The binding site on this tail assembly chaperone poses a problem of mixed chemistry: its helices expose oily side chains interspersed with charged ones. A binder has to cover the oily surface without stranding a charge away from water or a partner.

Target: MTELTPVDQFEAVTVKAPVKLTKAQKEFFGKFSSNAVENILGPVLEFKGVEITAEQVSNVVATLDLTELTNAIGRAFLERVDFKTLVKVDKFMKGEEFTSVVLASSEVNALVQSELVQIVAPLIPHDPEEAPAEPDEATLADLAS

Starting design, a helical minibinder of 63 residues: SRVRAYYSESMSNIVDRGGKISPEEVLEIANRLLELGKEEGKEEEAVSNVRALFQYAMIAALQ

Structure prediction before any mutation:
């Protein structure tokens, strides 16, 4: 006899038993939340013509109670990805390896994009959003190049 | 700086439309930031903005 309580209490028990964040998780997602808010607020205010320094943005964000945001973000991530994986990804994204790979990818793409297209294009079926391949009537007249 | 101006405009546009961003747009903004960073000699600032954009996109994907 392990039946759950009535539906109302069952839903309340389910909601009341969400994963709580550990101290380390609160610290991690707290920094994540603060950085996210700063990285939105600063650029948006600047584009809107508000003269504000990075220090002033940080001071404004420091006055905010981000507890609910931190918990919401943390729970949403931890329902999908384990914490160890998130820490590992965060460390990589903040490291010189991320910078090196991102810069290298941009340069590699610039060098090889046309070759990749040349290899792949003959293997792709006709694009349904473009004019039919080799239409007799329009190809030569409209796209004369 | 053009890196800073482009990132500011991009983030403001995203917020103005309710915070939604597609993976295609994330890549377009990231590539443009890196191009501008190279042109201005501000690659570290460009990468910092790309990092911030990706962190934002991770949050947007939770929606």

All structures and outcomes here are computed, with each change's effect inferred from a predicted complex rather than measured. Every trial changes binder residues in the current lead, the best design so far.

## Trial 1: S8M and A52S

Q: Ser8 in binder helix 1 rests against target Pro43, Glu46 and Phe47, and Ala52 in helix 3 meets target Asn39. Does the S8M, A52S variant retain, exceed or fall short of the starting design's binding?

A: It is predicted to fall short, and no reliable complex emerges. Methionine may crowd a snug site, though A52S could also be responsible.

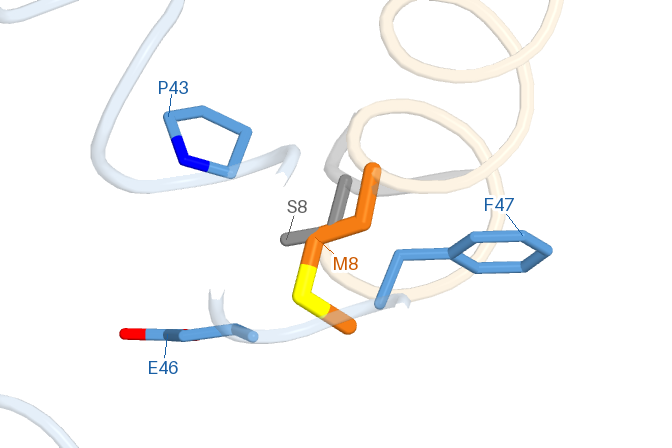
S8M beside target Pro43, Glu46 and Phe47, with the old side chain gray, the new one orange and target residues blue. In every panel, a dashed line is a polar contact in that particular model; only those that persist from model to model count as bonds in the text.

## Trial 2: E9I, L34E and R51E

Q: Glu9 touches target Phe47, and Leu34 in helix 2 touches target Val102. Arg51 lies against target Met93, Lys94 and Phe98, hydrogen bonding to the Met93 backbone. Would E9I, L34E and R51E weaken binding?

A: Yes, greatly, in the prediction. The binder's placement becomes uncertain. Glutamate plausibly suits neither leucine's oily contact nor arginine's role as a hydrogen bond donor.

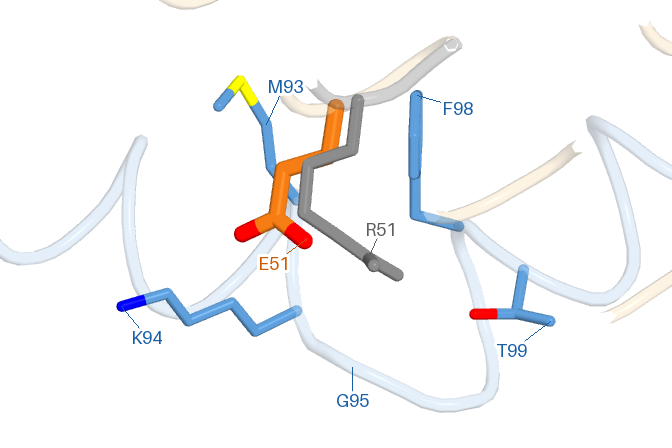
R51E near target Met93, Lys94 and Phe98.

## Trial 3: M58L and I59S

Q: Late in helix 3, Met58 meets target Phe77 and Ile59 meets target Phe32. May I ask whether M58L with I59S is bad news for binding?

A: Yes, the prediction is bad news, with no dependable docking. Small, polar serine probably covers an aromatic ring poorly, but its effect is not isolated.

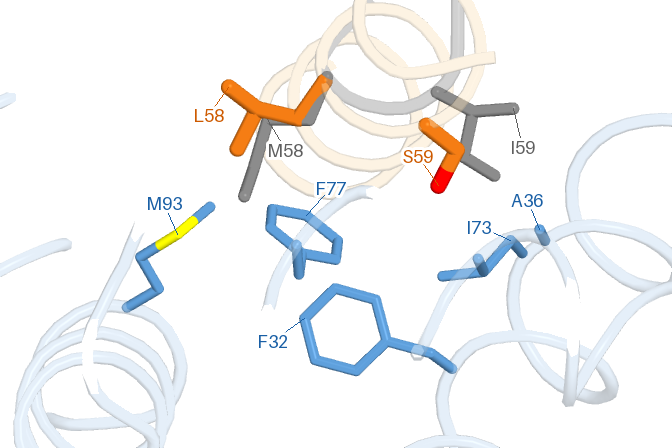
M58L and I59S near target Phe32, Ile73 and Phe77.

## Trial 4: S12W and R51E

Q: Ser12 sits against target Val44 and Phe47, while Arg51 bonds to the target's Met93 backbone. With S12W and R51E, does binding match, exceed or fall short of the current lead's?

A: Computed binding falls short, and the new contacts cannot be trusted. Tryptophan's bulk, the charge reversal or both may be to blame.

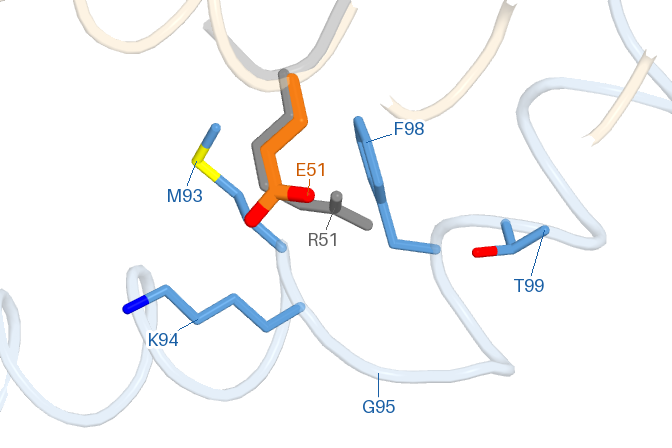
R51E beside target Met93, Phe98 and Thr99.

## Trial 5: F54D

Q: Phe54 in helix 3 leans on target Met93 and Phe98. Would the F54D variant bind less well than the current lead?

A: No, it is expected to bind about as well, and it is not kept. Asp54 still touches target Met93, but positions 47, 51 and 54 all lose target Phe98. Gains elsewhere may compensate, including a hydrogen bond from binder Tyr7 to the target's Asn39 backbone.

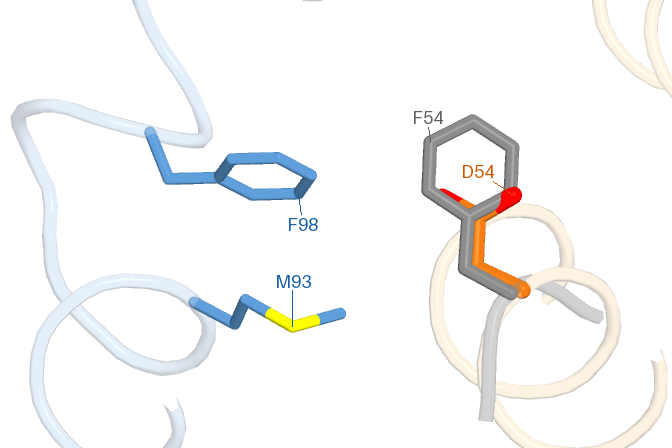
F54D beside target Met93 and Phe98.

## Trial 6: Y7W and Q55I

Q: Tyr7 rests on target Pro43, while Gln55 in helix 3 only grazes target Phe32, Asp90, Met93 and their neighbors. Are Y7W and Q55I bad news for binding?

A: Neither good nor bad, as modelled, so the current lead stands. Trp7 keeps target Pro43 and Ile55 settles against target Phe32, with no evident net benefit.

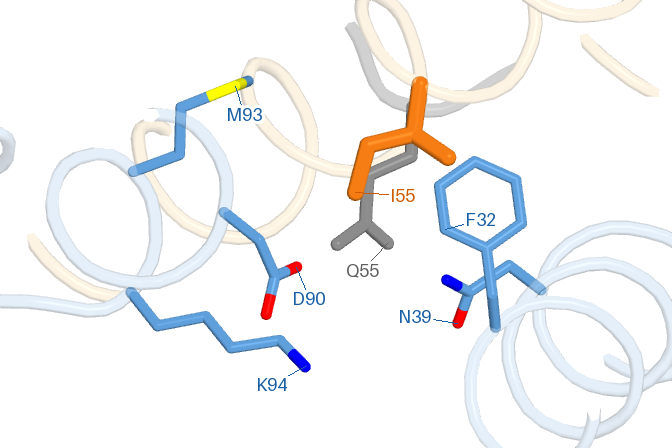
Q55I among target Phe32, Asp90 and Met93.

## Trial 7: E28R and F54Y

Q: Glu28 in helix 2 has no lasting target contact, and Phe54 touches target Met93 and Phe98. Does the E28R, F54Y variant retain, exceed or fall short of the current lead's binding?

A: It exceeds it in the prediction, and both changes carry forward. Arg28 still lacks a steady target partner, and Tyr54 keeps only target Phe98. These contacts do not explain the gain.

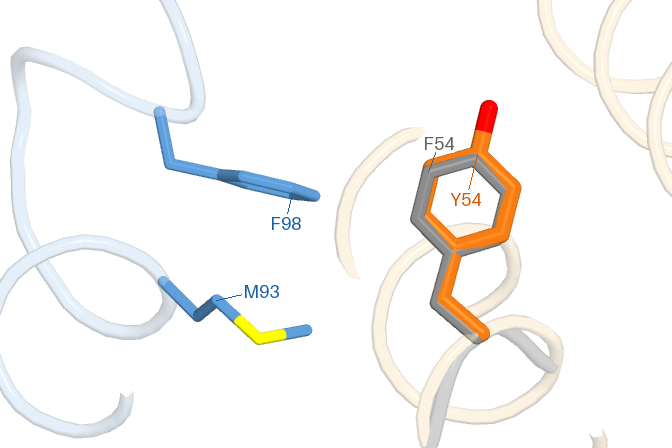
F54Y beside target Met93 and Phe98.

## Trial 8: S8H

Q: Ser8 nestles against target Pro43 and Phe47. Would the S8H variant bind less well?

A: Yes, it is predicted to bind far less well, with no settled position on the target. This single change suggests that there is too little room for a ring.

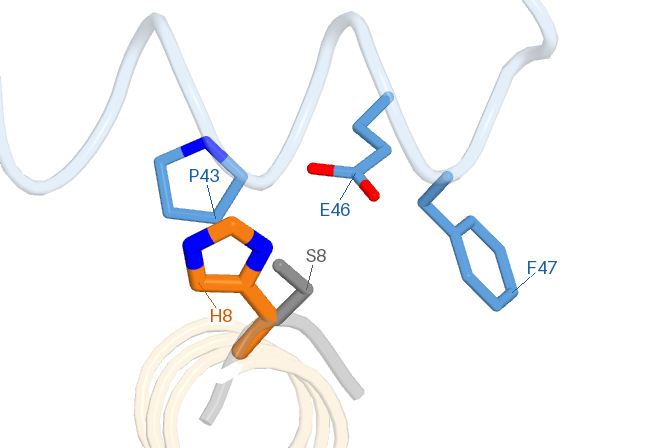
S8H near target Pro43, Glu46 and Phe47.

## Trial 9: Q55Y

Q: In the current lead, Gln55 touches target Phe32. May I ask whether Q55Y is bad news for binding?

A: No, the prediction is very good news, and Q55Y is kept. Tyr55 lies against target Phe32 and Met93 and hydrogen bonds to target Asp90. Its oily ring and polar tip appear to match this mixed patch. Binder Arg51 also trades packing against target Met93 for a hydrogen bond to target Thr99.

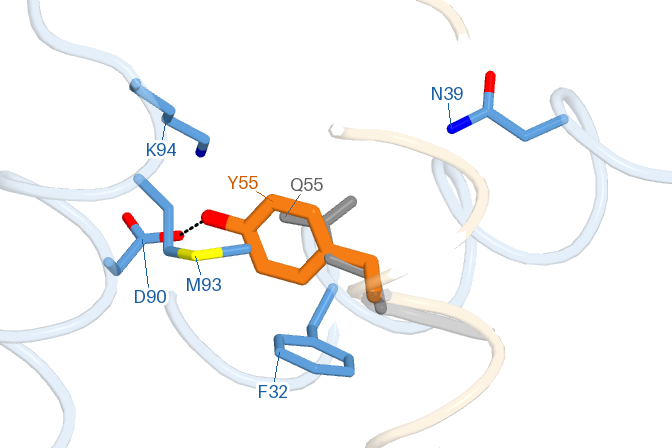
Q55Y among target Phe32, Asp90 and Met93.

## Trial 10: S8A and Y55E

Q: Ser8 meets target Pro43 and Phe47, and Tyr55 spans target Phe32, Met93 and Asp90. With S8A and Y55E, does binding hold, rise or fall?

A: Modelled binding falls. Ala8 preserves serine's contacts, whereas Glu55 keeps only the packing against target Phe32 and brings a negative charge near target Asp90. Repulsion in place of a hydrogen bond is the likely cost.

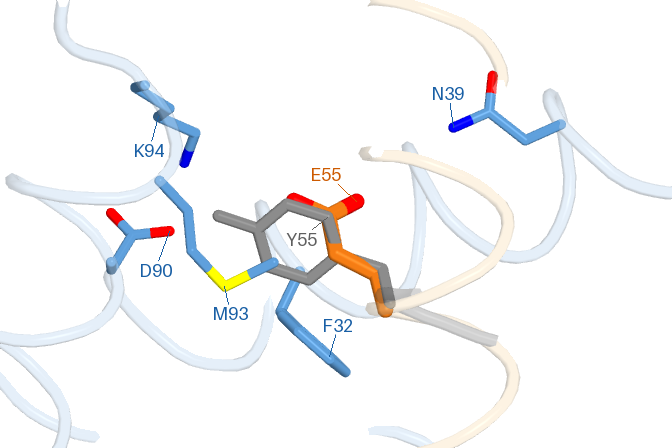
Y55E near target Phe32, Asp90 and Met93.

## Trial 11: L34I and A52L

Q: Leu34 touches target Val102 and Ser106, and Ala52 touches target Asn39. Would the L34I, A52L variant bind less well?

A: No, about as well by prediction, and neither change is adopted. Both positions keep their partners, and Ile34 adds target Leu103. Extra contact need not improve a design.

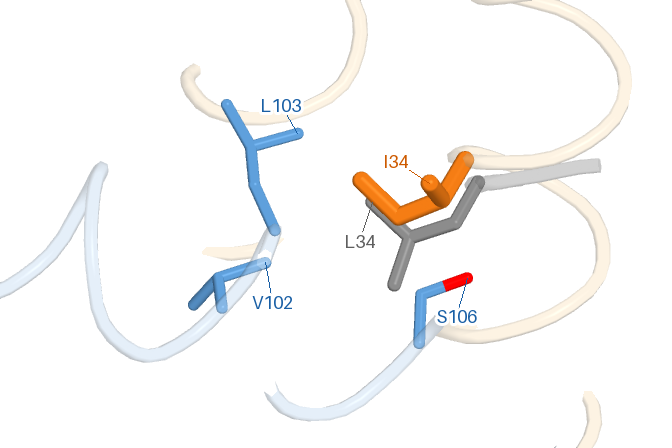
L34I beside target Val102, Leu103 and Ser106.

## Trial 12: S8A, Y54F and Y55E

Q: Ser8 touches target Pro43 and Phe47, Tyr54 touches target Phe98, and Tyr55 engages target Phe32, Met93 and Asp90. Are S8A, Y54F and Y55E bad news for binding?

A: Yes, very bad news, as computed. Ala8 loses target Phe47, Phe54 adds target Met93, and Glu55 loses its packing while sitting near target Asp90. Only Y54F separates this from the milder loss in trial 10, suggesting that the Tyr54 hydroxyl helps.

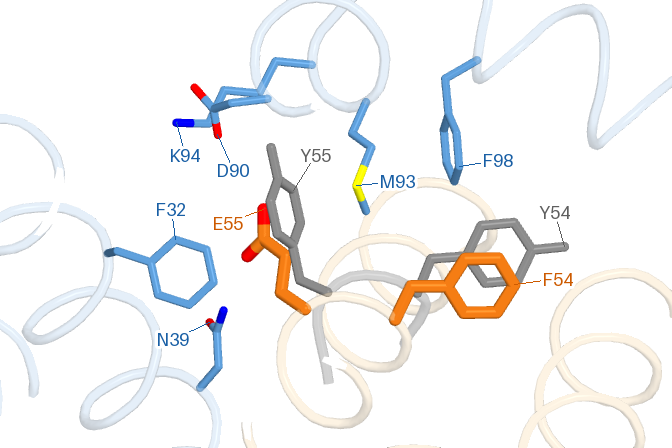
Y54F and Y55E near target Asp90, Met93 and Phe98.

## Trial 13: E25T, R51W and L62M

Q: Glu25 has no regular target partner, Arg51 bonds to target Met93 and Thr99, and Leu62 meets target Ala76, Phe77 and Arg80. Does the E25T, R51W, L62M variant match, exceed or fall short of the current lead's binding?

A: It is expected to fall far short, and no clear bound arrangement appears. Tryptophan probably cannot reproduce arginine's hydrogen bonds, although the other changes may contribute.

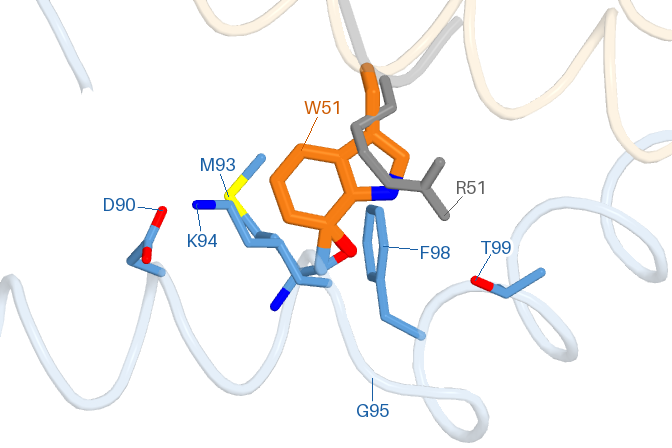
R51W near target Met93, Phe98 and Thr99.

## Trial 14: E9R

Q: Glu9 in helix 1 lies along target Phe47. Would the E9R variant bind less well?

A: No, predicted binding is about equal, and Glu9 stays. Arg9 touches the same ring, so the contact may depend on the side chain's carbon stem more than its charge.

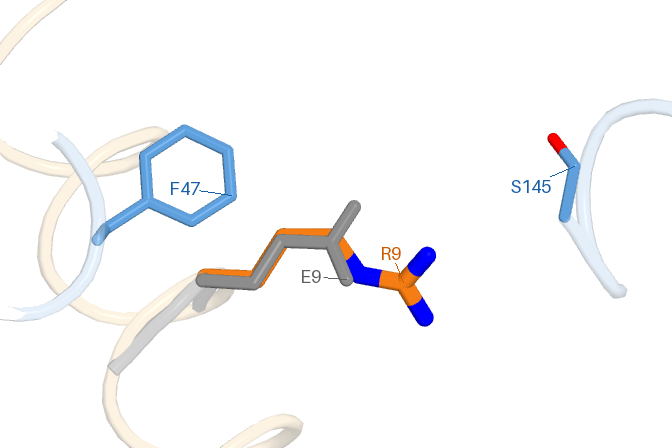
E9R beside target Phe47.

## Trial 15: E9F, M11Y and R28N

Q: Glu9 touches target Phe47, Met11 touches target Pro43, and Arg28 makes no persistent target contact. May I ask whether E9F, M11Y and R28N are bad news for binding?

A: Yes, according to the prediction. Both new rings keep the old contacts and Tyr11 adds target Ile40, but binder Ser12 loses target Val44. The added bulk may shift helix 1, though Asn28, still without a target partner, could matter indirectly.

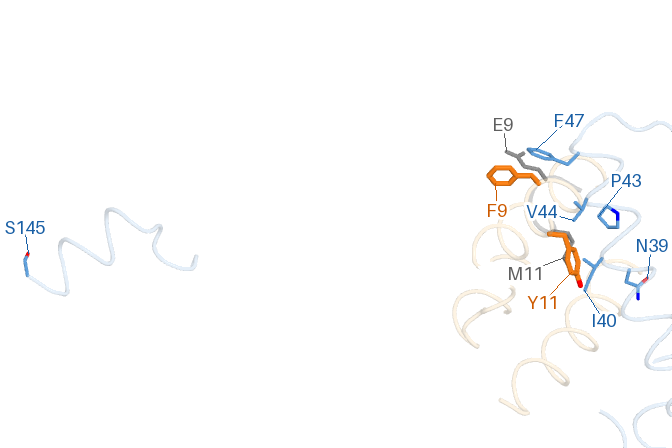
E9F and M11Y near target Ile40, Pro43, Val44 and Phe47.

## Trial 16: R4N and R51Y

Q: Arg4 forms a salt bridge with target Glu46, and Arg51 engages target Met93, Phe98 and Thr99. With R4N and R51Y, does binding hold, rise or fall?

A: Computed binding falls steeply, leaving the complex ill defined. Asparagine cannot form a salt bridge, and tyrosine probably cannot reach both of Arg51's hydrogen bond partners. Either loss could matter.

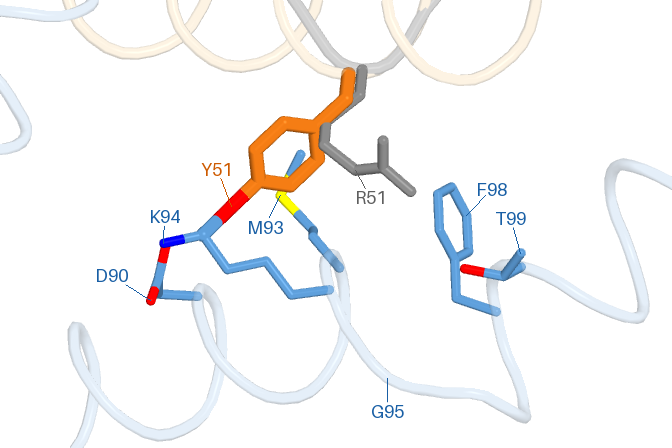
R51Y near target Met93, Phe98 and Thr99.

## Trial 17: E44L, I59L and L62V

Q: In helix 3, Glu44 has no stable target contact, Ile59 meets target Phe32 and Ile73, and Leu62 meets target Ala76, Phe77 and Arg80. Would E44L, I59L and L62V weaken binding?

A: No, modelled binding improves, and all three carry forward. Leu44 only brushes target Thr99, while Leu59 and Val62 keep the old partners. New hydrogen bonds join the Val62 backbone to target Arg80 and binder Ser8 to target Glu46. The helix end may fit more closely, but no single change can be credited.

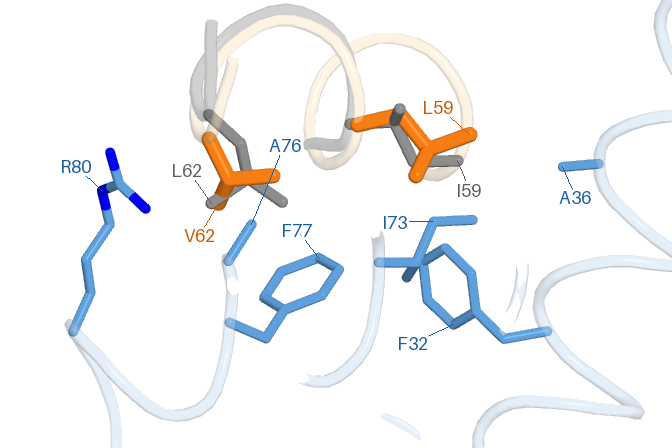
I59L and L62V among target Phe32, Ile73, Phe77 and Arg80.

## Trial 18: Y55Q

Q: Tyr55 covers target Phe32 and Met93 and bonds to both the side chain and backbone of target Asp90. Is Y55Q bad news for binding?

A: Yes, it is predicted to be very bad news. Gln55 merely skims the surface, and binder Val62 loses its bond to target Arg80. This reversal supports the inference that tyrosine supplies packing and hydrogen bonding together.

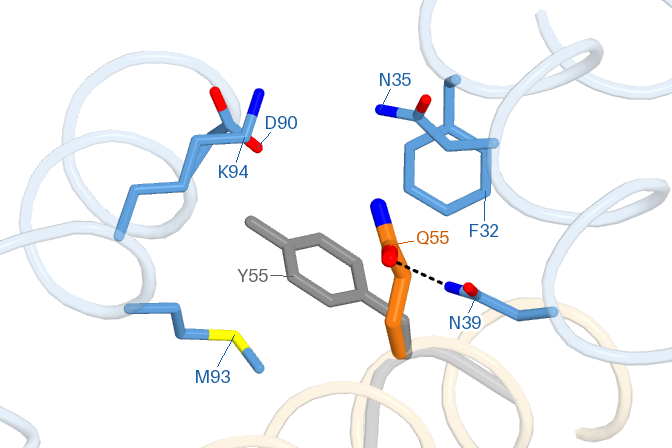
Y55Q near target Phe32, Asp90 and Met93.

## Trial 19: E9I, R51E and M58I

Q: Glu9 touches target Phe47, Arg51 engages target Met93, Phe98 and Thr99, and Met58 sits among target Phe32, Phe77 and Met93. Does the E9I, R51E, M58I variant retain, exceed or fall short of the current lead's binding?

A: It falls far short in the prediction, with no trustworthy placement. Losing arginine is again a plausible cause, and branched isoleucine may fit less easily than flexible methionine.

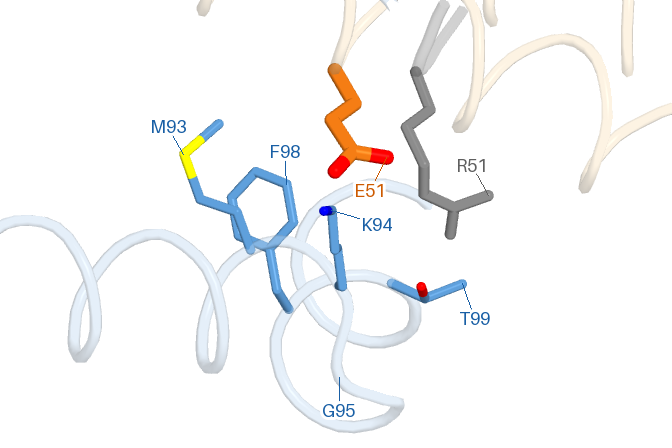
R51E near target Met93, Phe98 and Thr99.

## What this target wants

The best design comes from trial 17. It carries E28R, E44L, F54Y, Q55Y, I59L and L62V, and is predicted to bind far better than the start.

Final design: SRVRAYYSESMSNIVDRGGKISPEEVLRIANRLLELGKEEGKELEAVSNVRALYYYAMLAAVQ

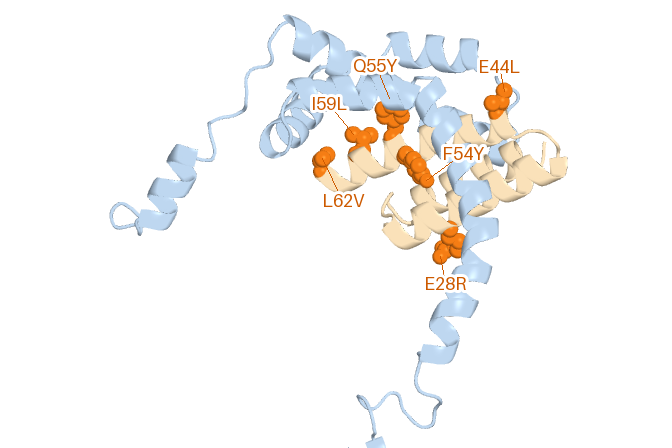
The final complex, with the target pale blue, the binder pale orange and side chains that differ from the start as orange spheres.

The predictions most clearly favor tyrosine at binder position 55, where one side chain covers target Phe32 and Met93 and bonds to target Asp90. They also favor binder Arg51, which reaches the target's Met93 backbone and Thr99. Every variant lacking it fares worse, although each carries other changes too. Tyrosine seems preferable at binder position 54, for reasons the contacts leave unclear.

Around this center, the favored binder has nonpolar side chains at 58, 59 and 62 against the target's Phe32 and Phe77 patch, and at 34 and 47 near target Val102. Its helix 1 keeps a small residue at 8, while its Arg4 and Lys38 pair with target Glu46 and Glu107. The predictions argue against bulk at binder position 8, glutamate or glutamine at 55 and replacing Arg51, and more tentatively against serine at 59 or rings at both 9 and 11.